The starting design is an 87-residue minibinder against a DUF2147 domain-containing protein from Pseudomonadota. Nothing here rests on measurement: every structure and outcome is computed.

Target sequence, which may be one domain of the protein: MAVAQAAMPVTGTWLSADGGTKVRVSDCGGKLCGKVVWLNEPIDQSTGRPKTDKHNADAAKRTRPLLGVQVVQGMKPAGDNKWSGQIYNADDGKVYQANVTLVSENAMRVQGCVLGVLCKSQTWTRAD

Starting design: SKHLTKNQKEIIKIYQGLEIFAKFQKGPGPWALSEEEKELNRRNLKEILKEFRRVYQEENGGAAVVFDMSDEEFLRLMKEYVKRLLQ

Folding the sequences together gives this model.
Amino acid sequence: MAVAQAAMPVTGTWLSADGGTKVRVSDCGGKLCGKVVWLNEPIDQSTGRPKTDKHNADAAKRTRPLLGVQVVQGMKPAGDNKWSGQIYNADDGKVYQANVTLVSENAMRVQGCVLGVLCKSQTWTRAD
Amino acid sequence: SKHLTKNQKEIIKIYQGLEIFAKFQKGPGPWALSEEEKELNRRNLKEILKEFRRVYQEENGGAAVVFDMSDEEFLRLMKEYVKRLLQ
């Protein structure tokens, strides 16, 4: 049925490898987008206020809430169960060229690279 | 606005990418390196540093001394070179 093909298995809510962040991954015009929807520690203990995107290179964005930040940025299909594009890492405020592979129904490998070939990765687990 | 040559732009790009790479987390954390990734990164880094020296020499001429420098010495030179280009 055509309906089954419209529901990409990669979409849904995913838990970061350290358990600290949930990212909702959705279809955005045939690409993958993803935003922060949950933080294990949503309050910045040093300020007593919600965590912000404080490491962003753009000073104007440093006060925005970390909740809702788009971390998966328009990734295009790049083969079976694979997508390629950009990921924003709020921990260092940098955007990386990235590859996503859906390894199984409940596991996604997220790989970030610099200069195209110097890479590191983590595994996100399904959380919905 | 800036009148940088093609090679100067490439030097800036390579240096900035290597600076980000140096800040990649070591050991466990959300962004970890598998052993396969460590080995591949080591090989690719070697080739990138070789190409980086070649681009620098092509742009600035002359001395083969940049091929005899350690990677650490070369990257210190590149740090100052890129700083001046961005002033």

The binder lays two helices and their connecting loop against a site made mostly of strands. From helix 1, Leu18, Ile20, Phe21 and Phe24 cover the target's Lys94, Tyr96, Val114, Leu115, Leu118 and Lys120. In the loop, Pro30 meets target Asp18, Trp31 and Leu33 lie around target Lys120, and Ala32 shares a backbone hydrogen bond with target Ser121. From helix 2, Glu37, Asn41 and Asn44 make polar contacts, while Leu45 and Ile48 rest against target Leu118. All mutations below are in the binder.

## Mutant 1: position 48

Changing isoleucine 48 to phenylalanine hurts predicted binding. On helix 2, Ile48 sits against target Leu115 and Leu118. The ring keeps the first contact but trades the second for target Val117, suggesting that it fits this aliphatic patch less well.

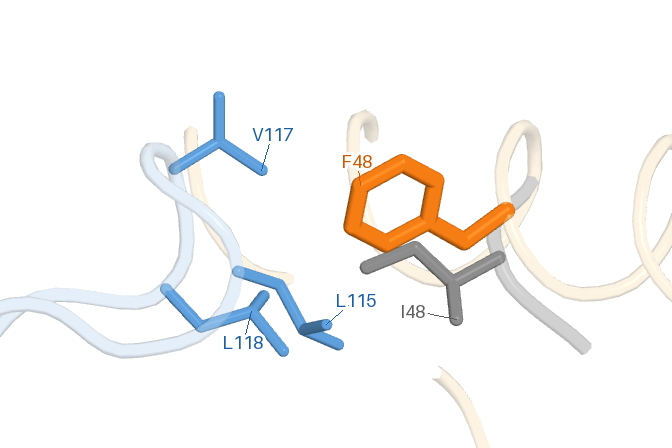
Isoleucine 48 (gray) to phenylalanine (orange), with target Leu115, Val117 and Leu118 in blue. In every panel, a dashed line is a polar contact in that particular model; some don't hold up in repeat predictions, and the text doesn't count them.

## Mutant 2: position 48

Isoleucine 48 to leucine seems not to matter for predicted binding. Leucine only grazes target Leu115 and Leu118, and binder Glu37 loses its salt bridge to target Arg109. A similarly sized aliphatic residue is apparently enough, but without a gain Ile48 stays.

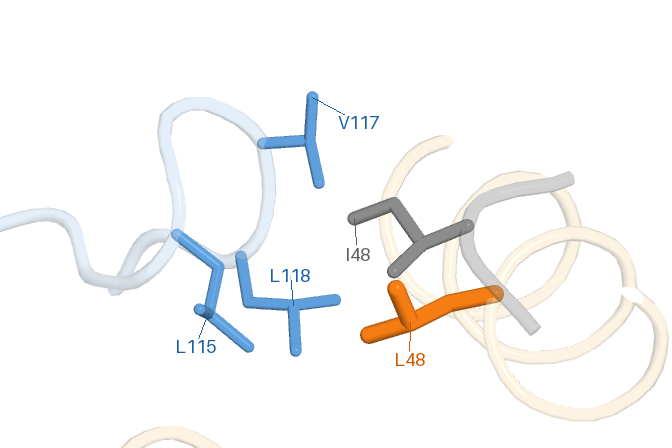
Isoleucine 48 to leucine, beside target Leu115, Val117 and Leu118.

## Mutant 3: position 45

Introducing leucine 45 to isoleucine leaves the modelled grip on the target about the same. Either isomer reaches target Leu118 from helix 2. Binder Ile48 slips off target Leu115 at no evident cost.

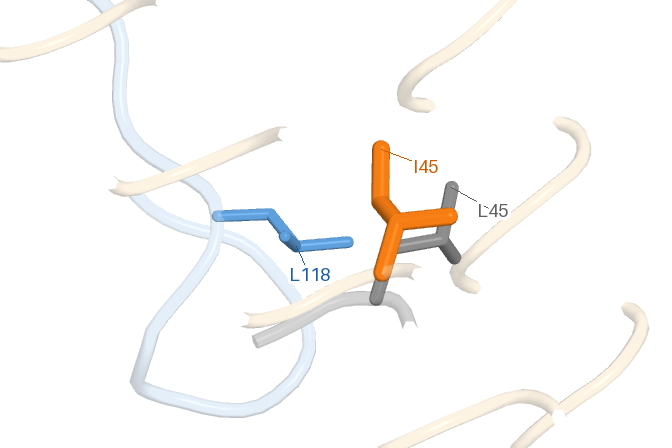
Leucine 45 to isoleucine, beside target Leu118.

## Mutant 4: position 21

With phenylalanine 21 to isoleucine, predicted association is strongly disfavored relative to the starting design. Phe21 extends from helix 1 onto target Val114 and Leu118, whereas the mutant cannot be placed reliably. A shorter, beta-branched side chain may fail to cover that hydrophobic surface.

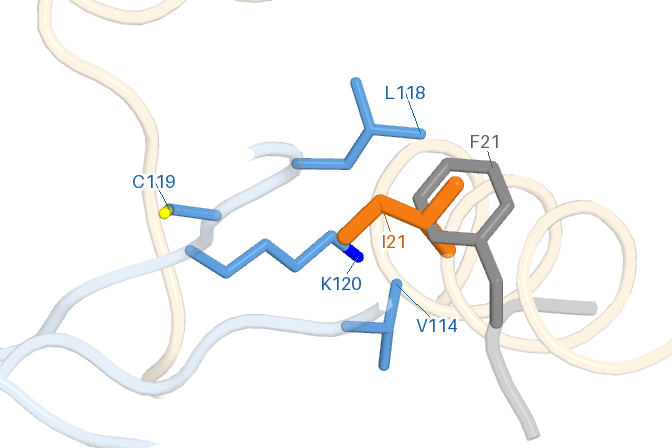
Phenylalanine 21 to isoleucine, with target Val114, Leu118, Cys119 and Lys120.

## Mutant 5: positions 21, 24 and 45

The mutations are phenylalanine 21 to valine, phenylalanine 24 to isoleucine and leucine 45 to valine; the prediction is much weaker binding. The original residues together cover target Tyr96, Val114, Leu118 and Lys120, and no dependable complex emerges without them. Losing both rings is a plausible cause, though the mutations cannot be separated.

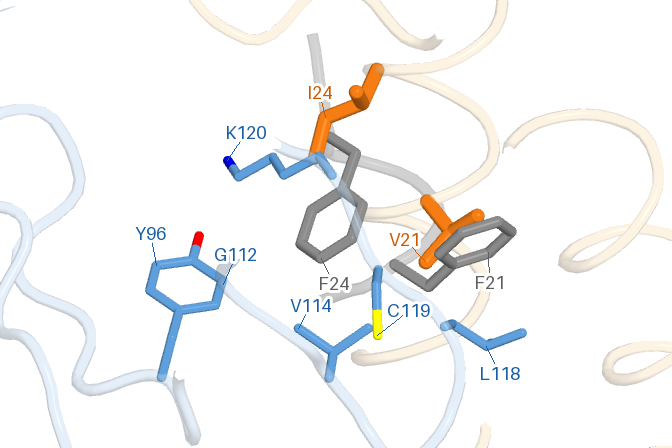
Phenylalanine 24 to isoleucine and phenylalanine 21 to valine, near target Tyr96, Val114, Leu118 and Lys120.

## Mutant 6: position 48

Changing isoleucine 48 to serine hurts computed binding. Packing against target Leu115 and Leu118 gives way to a faint touch on target Val117. Serine is probably too small and polar for this patch.

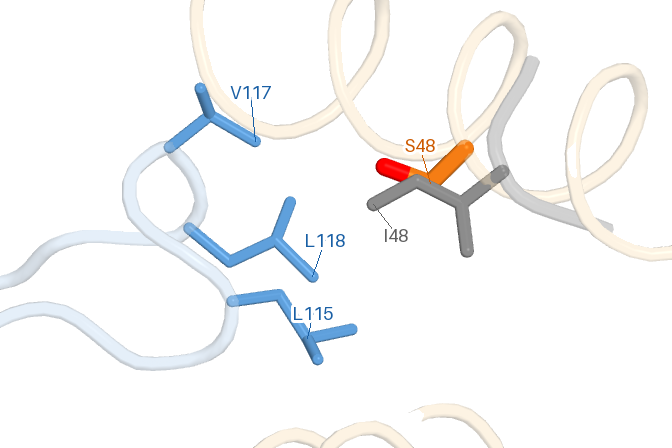
Isoleucine 48 to serine, with target Leu115, Val117 and Leu118.

## Mutant 7: position 31

Tryptophan 31 to asparagine seems to help predicted binding. In the loop, Trp31 spreads over target Val110, Gln111 and Lys120 through Gln122; Asn31 instead makes a hydrogen bond from its backbone to target Lys120. Binder Glu37 gains a bond to the backbone of target Ser121, while binder Ala32 loses its own and binder Pro30 leaves target Asp18.

Removing the bulky indole may let the loop settle more comfortably, even with less packing. This becomes the best design so far.

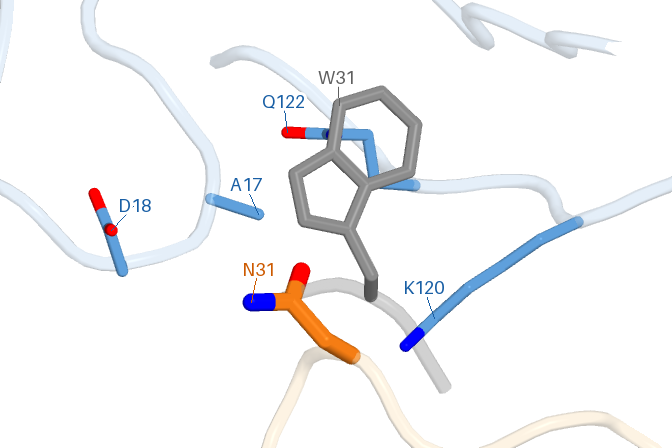
Tryptophan 31 to asparagine, with the old binder laid onto the new pose near target Ala17, Asp18, Lys120 and Gln122.

## Mutant 8: position 31

Adding asparagine 31 to glutamine to the best design so far leaves its predicted grip essentially unchanged. The bond to target Lys120 is exchanged for packing against target Gln122 and a hydrogen bond to the backbone of target Thr123. The two amides seem to offer comparable arrangements, and Asn31 is kept.

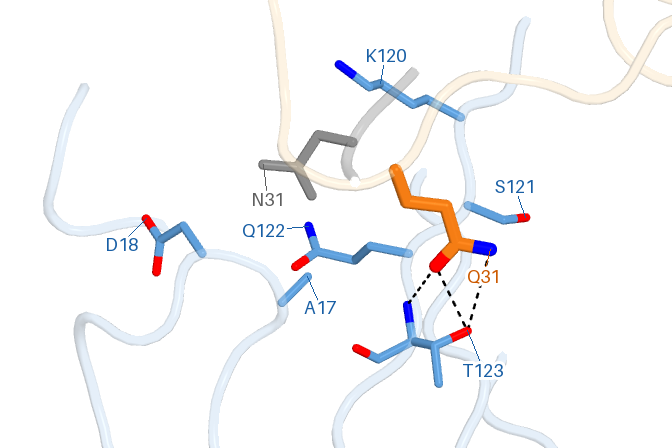
Asparagine 31 to glutamine, near target Lys120, Gln122 and Thr123.

## Mutant 9: positions 18, 37 and 45

For the binder carrying leucine 18 to valine, glutamate 37 to histidine and leucine 45 to tyrosine, modelled association is strongly disfavored. Val18 scarcely reaches target Leu115, against which Leu18 rests. His37 only brushes target Gln111 and Cys119, giving up glutamate's salt bridge to target Arg109 and hydrogen bonds to target Ser121. Tyr45 keeps the contact with target Leu118, but binder Asn41 loses it. The missing polar network is a likely contributor, though not isolated here.

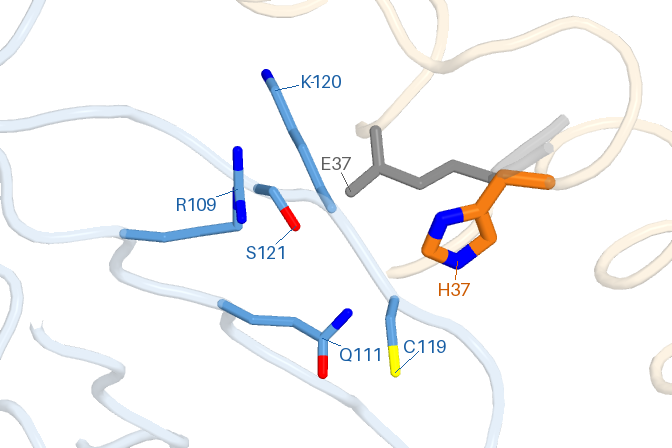
Glutamate 37 to histidine, near target Arg109, Gln111, Cys119 and Ser121.

## Mutant 10: positions 21, 24 and 31

The mutations are phenylalanine 21 to leucine, phenylalanine 24 to leucine and asparagine 31 to valine; predicted binding is greatly weakened. In the best design so far, Phe21 meets target Leu118, Phe24 covers target Val114, Cys119 and Lys120, and Asn31 bonds to that lysine. The mutant's placement is uncertain. Hydrophobicity alone may not replace the rings, although Val31 could also contribute.

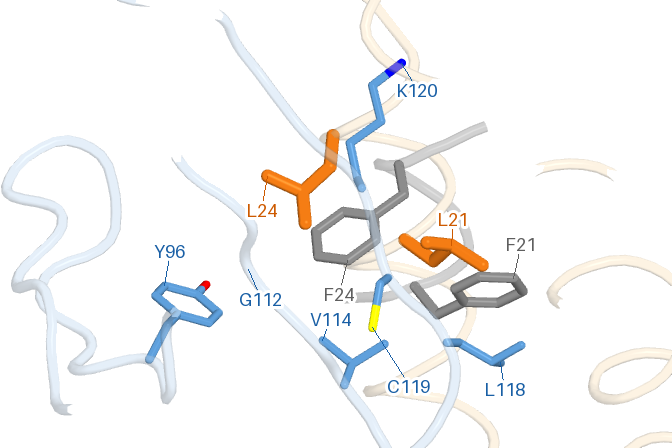
Phenylalanines 24 and 21 to leucine, near target Val114, Leu118, Cys119 and Lys120.

## Mutant 11: position 30

Changing proline 30 to methionine hurts predicted binding. Pro30 now lies against target Ala17, whereas methionine goes to target Lys120. Proline restricts the backbone, so the cost may reflect a looser loop as well as the shifted contact.

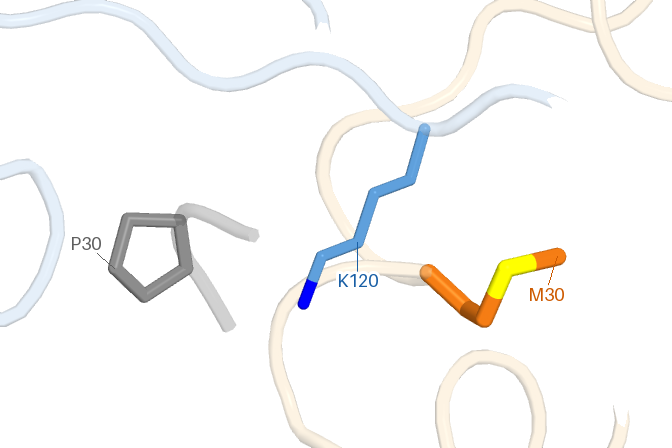
Proline 30 to methionine, with the old binder laid onto the new pose beside target Lys120.

## Mutant 12: positions 13, 14 and 37

Together, lysine 13 to leucine, isoleucine 14 to methionine and glutamate 37 to tyrosine seem to hurt computed binding badly. No trustworthy arrangement is found. The two original helix 1 residues only skim target Leu115, so suspicion falls on losing Glu37 and its bonds to target Arg109 and Ser121, though this mutant cannot establish that.

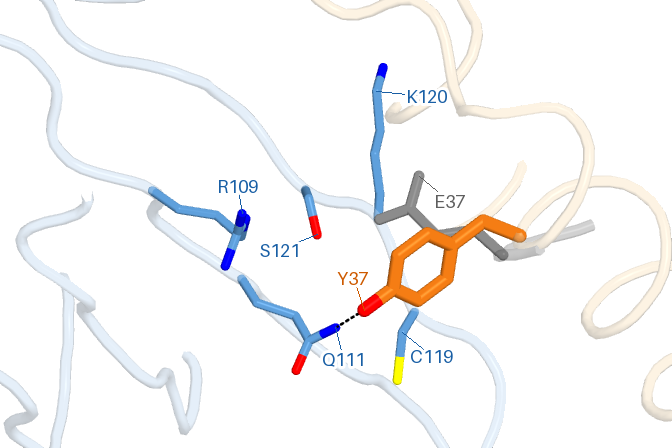
Glutamate 37 to tyrosine, near target Arg109, Lys120 and Ser121.

## Mutant 13: position 37

Introducing glutamate 37 to asparagine sharply loosens the predicted grip. Glu37 pairs with target Arg109 and bonds to both the backbone and side chain of target Ser121; this single mutation leaves no reliable complex. Shorter and uncharged, asparagine probably cannot reproduce that network.

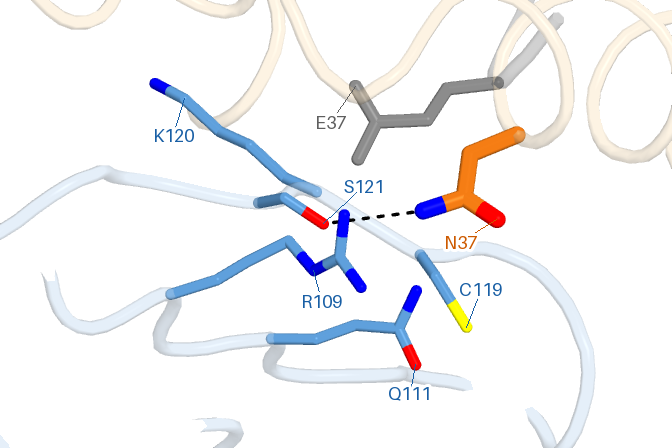
Glutamate 37 to asparagine, near target Arg109, Lys120 and Ser121.

## Mutant 14: positions 21, 24 and 48

With phenylalanine 21 to alanine, phenylalanine 24 to tryptophan and isoleucine 48 to valine, predicted association is favored over the best design so far. Trp24 retains the contacts with target Val114, Cys119 and Lys120 and extends to target Tyr96, Cys113 and Leu118. Ala21 still meets target Leu118, while Val48 touches the target leucines more lightly than isoleucine does.

The broad indole may use room freed by alanine, which would explain why losing Phe21 is tolerated here but not in mutant 4. No mutation can take sole credit, and all three are carried forward.

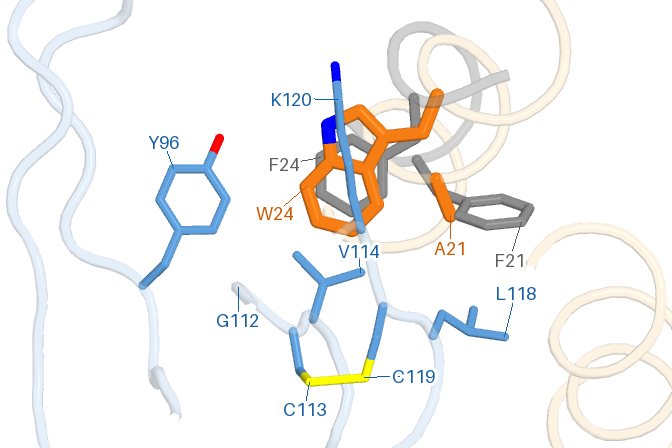
Phenylalanine 24 to tryptophan and phenylalanine 21 to alanine, near target Tyr96, Cys113, Val114, Leu118 and Lys120.

## Mutant 15: positions 14, 31 and 37

The mutations are isoleucine 14 to valine, asparagine 31 to isoleucine and glutamate 37 to lysine; the prediction is far weaker binding. Beforehand, Ile14 grazes target Leu115, Asn31 bonds to target Lys120 and Glu37 bonds to target Ser121. The new contacts cannot be read with confidence. Reversing the charge near target Arg109 and Lys120 is a plausible cause, but the other mutations may share the cost.

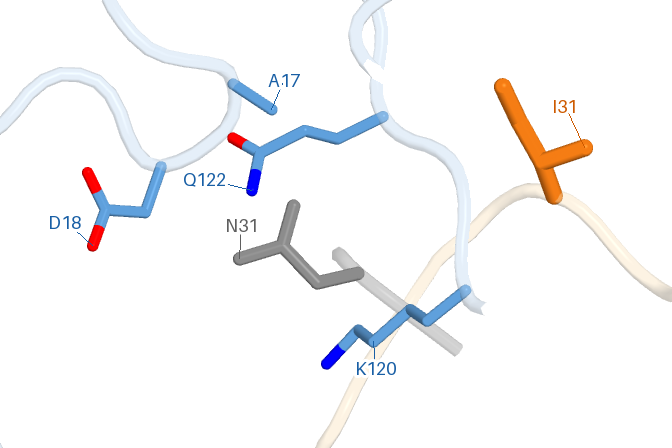
Asparagine 31 to isoleucine, with the mutant laid onto the earlier design's pose near target Ala17, Asp18, Lys120 and Gln122.

## Mutant 16: position 45

Changing leucine 45 to valine neither helps nor hurts predicted binding. Leu45 now only skims target Leu118, and valine sits more firmly against it. Meanwhile, binder Lys13 replaces binder Leu18 against target Leu115. These shifts appear to balance, and Leu45 stays.

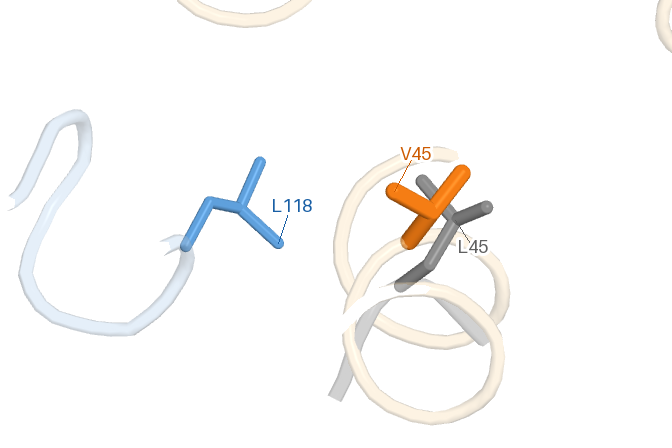
Leucine 45 to valine, beside target Leu118.

## Mutant 17: position 45

Leucine 45 to threonine seems to make little difference to modelled binding. Both residues touch target Leu118 lightly, and binder Lys13 again gains packing against target Leu115. Tolerance of a small polar residue suggests that position 45 contributes little in this design.

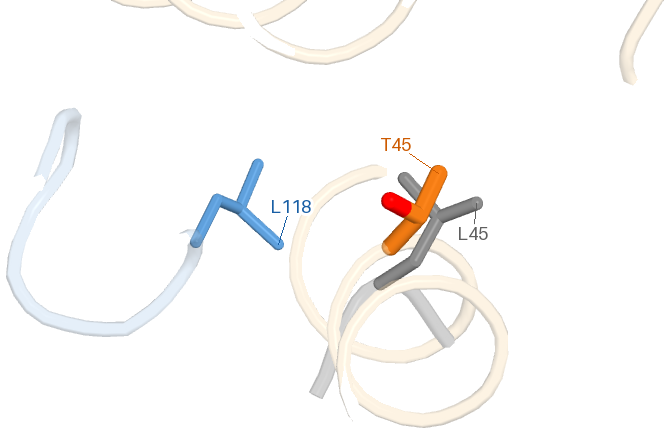
Leucine 45 to threonine, beside target Leu118.

## Mutant 18: positions 24, 33 and 44

Combining tryptophan 24 to tyrosine, leucine 33 to alanine and asparagine 44 to phenylalanine greatly loosens the predicted grip. The mutations remove the broadly packed indole, trim a side chain resting on target Lys120 and take away a hydrogen bond to the backbone of target Val117. Any could matter, and the mutant's placement is too uncertain to say which.

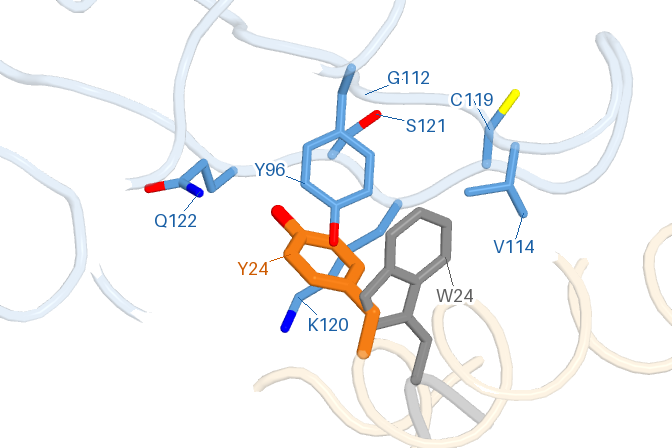
Tryptophan 24 to tyrosine, with the mutant laid onto the earlier design's pose near target Tyr96, Val114, Cys119 and Lys120.

## Mutant 19: position 27

For the binder carrying glycine 27 to glutamate, computed association is favored over the best design so far. Gly27, in the loop, has no lasting target contact, whereas glutamate forms a salt bridge with target Lys120. Binder Asn31 loses its backbone bond to that lysine, but the charge pair apparently outweighs the loss. Glu27 is kept.

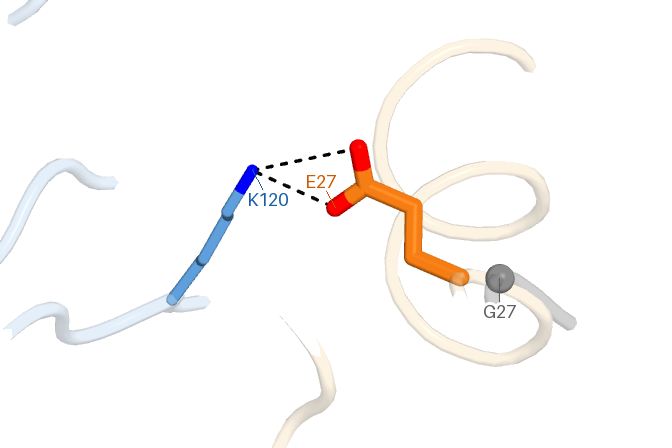
Glycine 27 to glutamate, beside target Lys120.

## The final design and what the target favors

Mutant 19 is the best overall, with a confidently modelled interface and far better predicted binding than the start. It carries phenylalanine 21 to alanine, phenylalanine 24 to tryptophan, glycine 27 to glutamate, tryptophan 31 to asparagine and isoleucine 48 to valine.

Final design: SKHLTKNQKEIIKIYQGLEIAAKWQKEPGPNALSEEEKELNRRNLKEVLKEFRRVYQEENGGAAVVFDMSDEEFLRLMKEYVKRLLQ

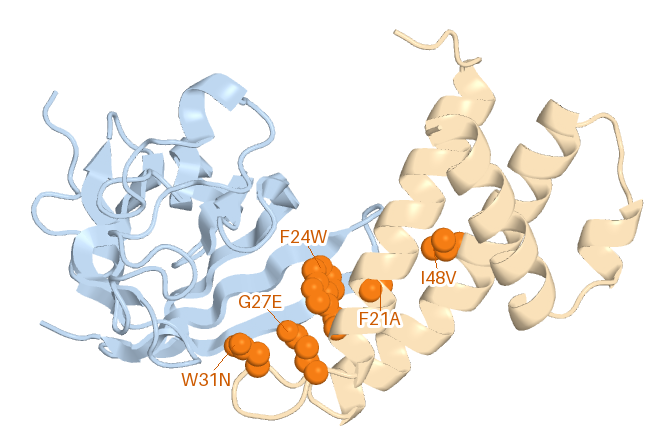
The final complex, with the target pale blue, the binder pale orange and side chains that differ from the start as orange spheres.

The predictions favor a large aromatic side chain on helix 1 over the surface around target Tyr96, Val114 and Leu118. The best arrangement has Trp24 beside a small Ala21, with binder Leu18 and Ile20 packing nearby. They also favor two acidic residues: Glu27 to pair with target Lys120, and Glu37 to hydrogen bond with target Ser121. Those hydrogen bonds persist in the final design, while the salt bridge to target Arg109 appears dispensable.

In the binder's loop, the predictions prefer proline at 30 and a polar amide at 31. On helix 2, a moderate aliphatic residue suits 48, and 45 tolerates isoleucine, valine or threonine. Binder Asn41 and Asn44 bond to the target backbone and Leu33 rests on target Lys120, so they seem worth keeping, although none is tested alone.

The predictions argue against replacing Glu37, removing the ring at 21 without compensation, leaving tryptophan at 31, or putting methionine at 30 or phenylalanine or serine at 48.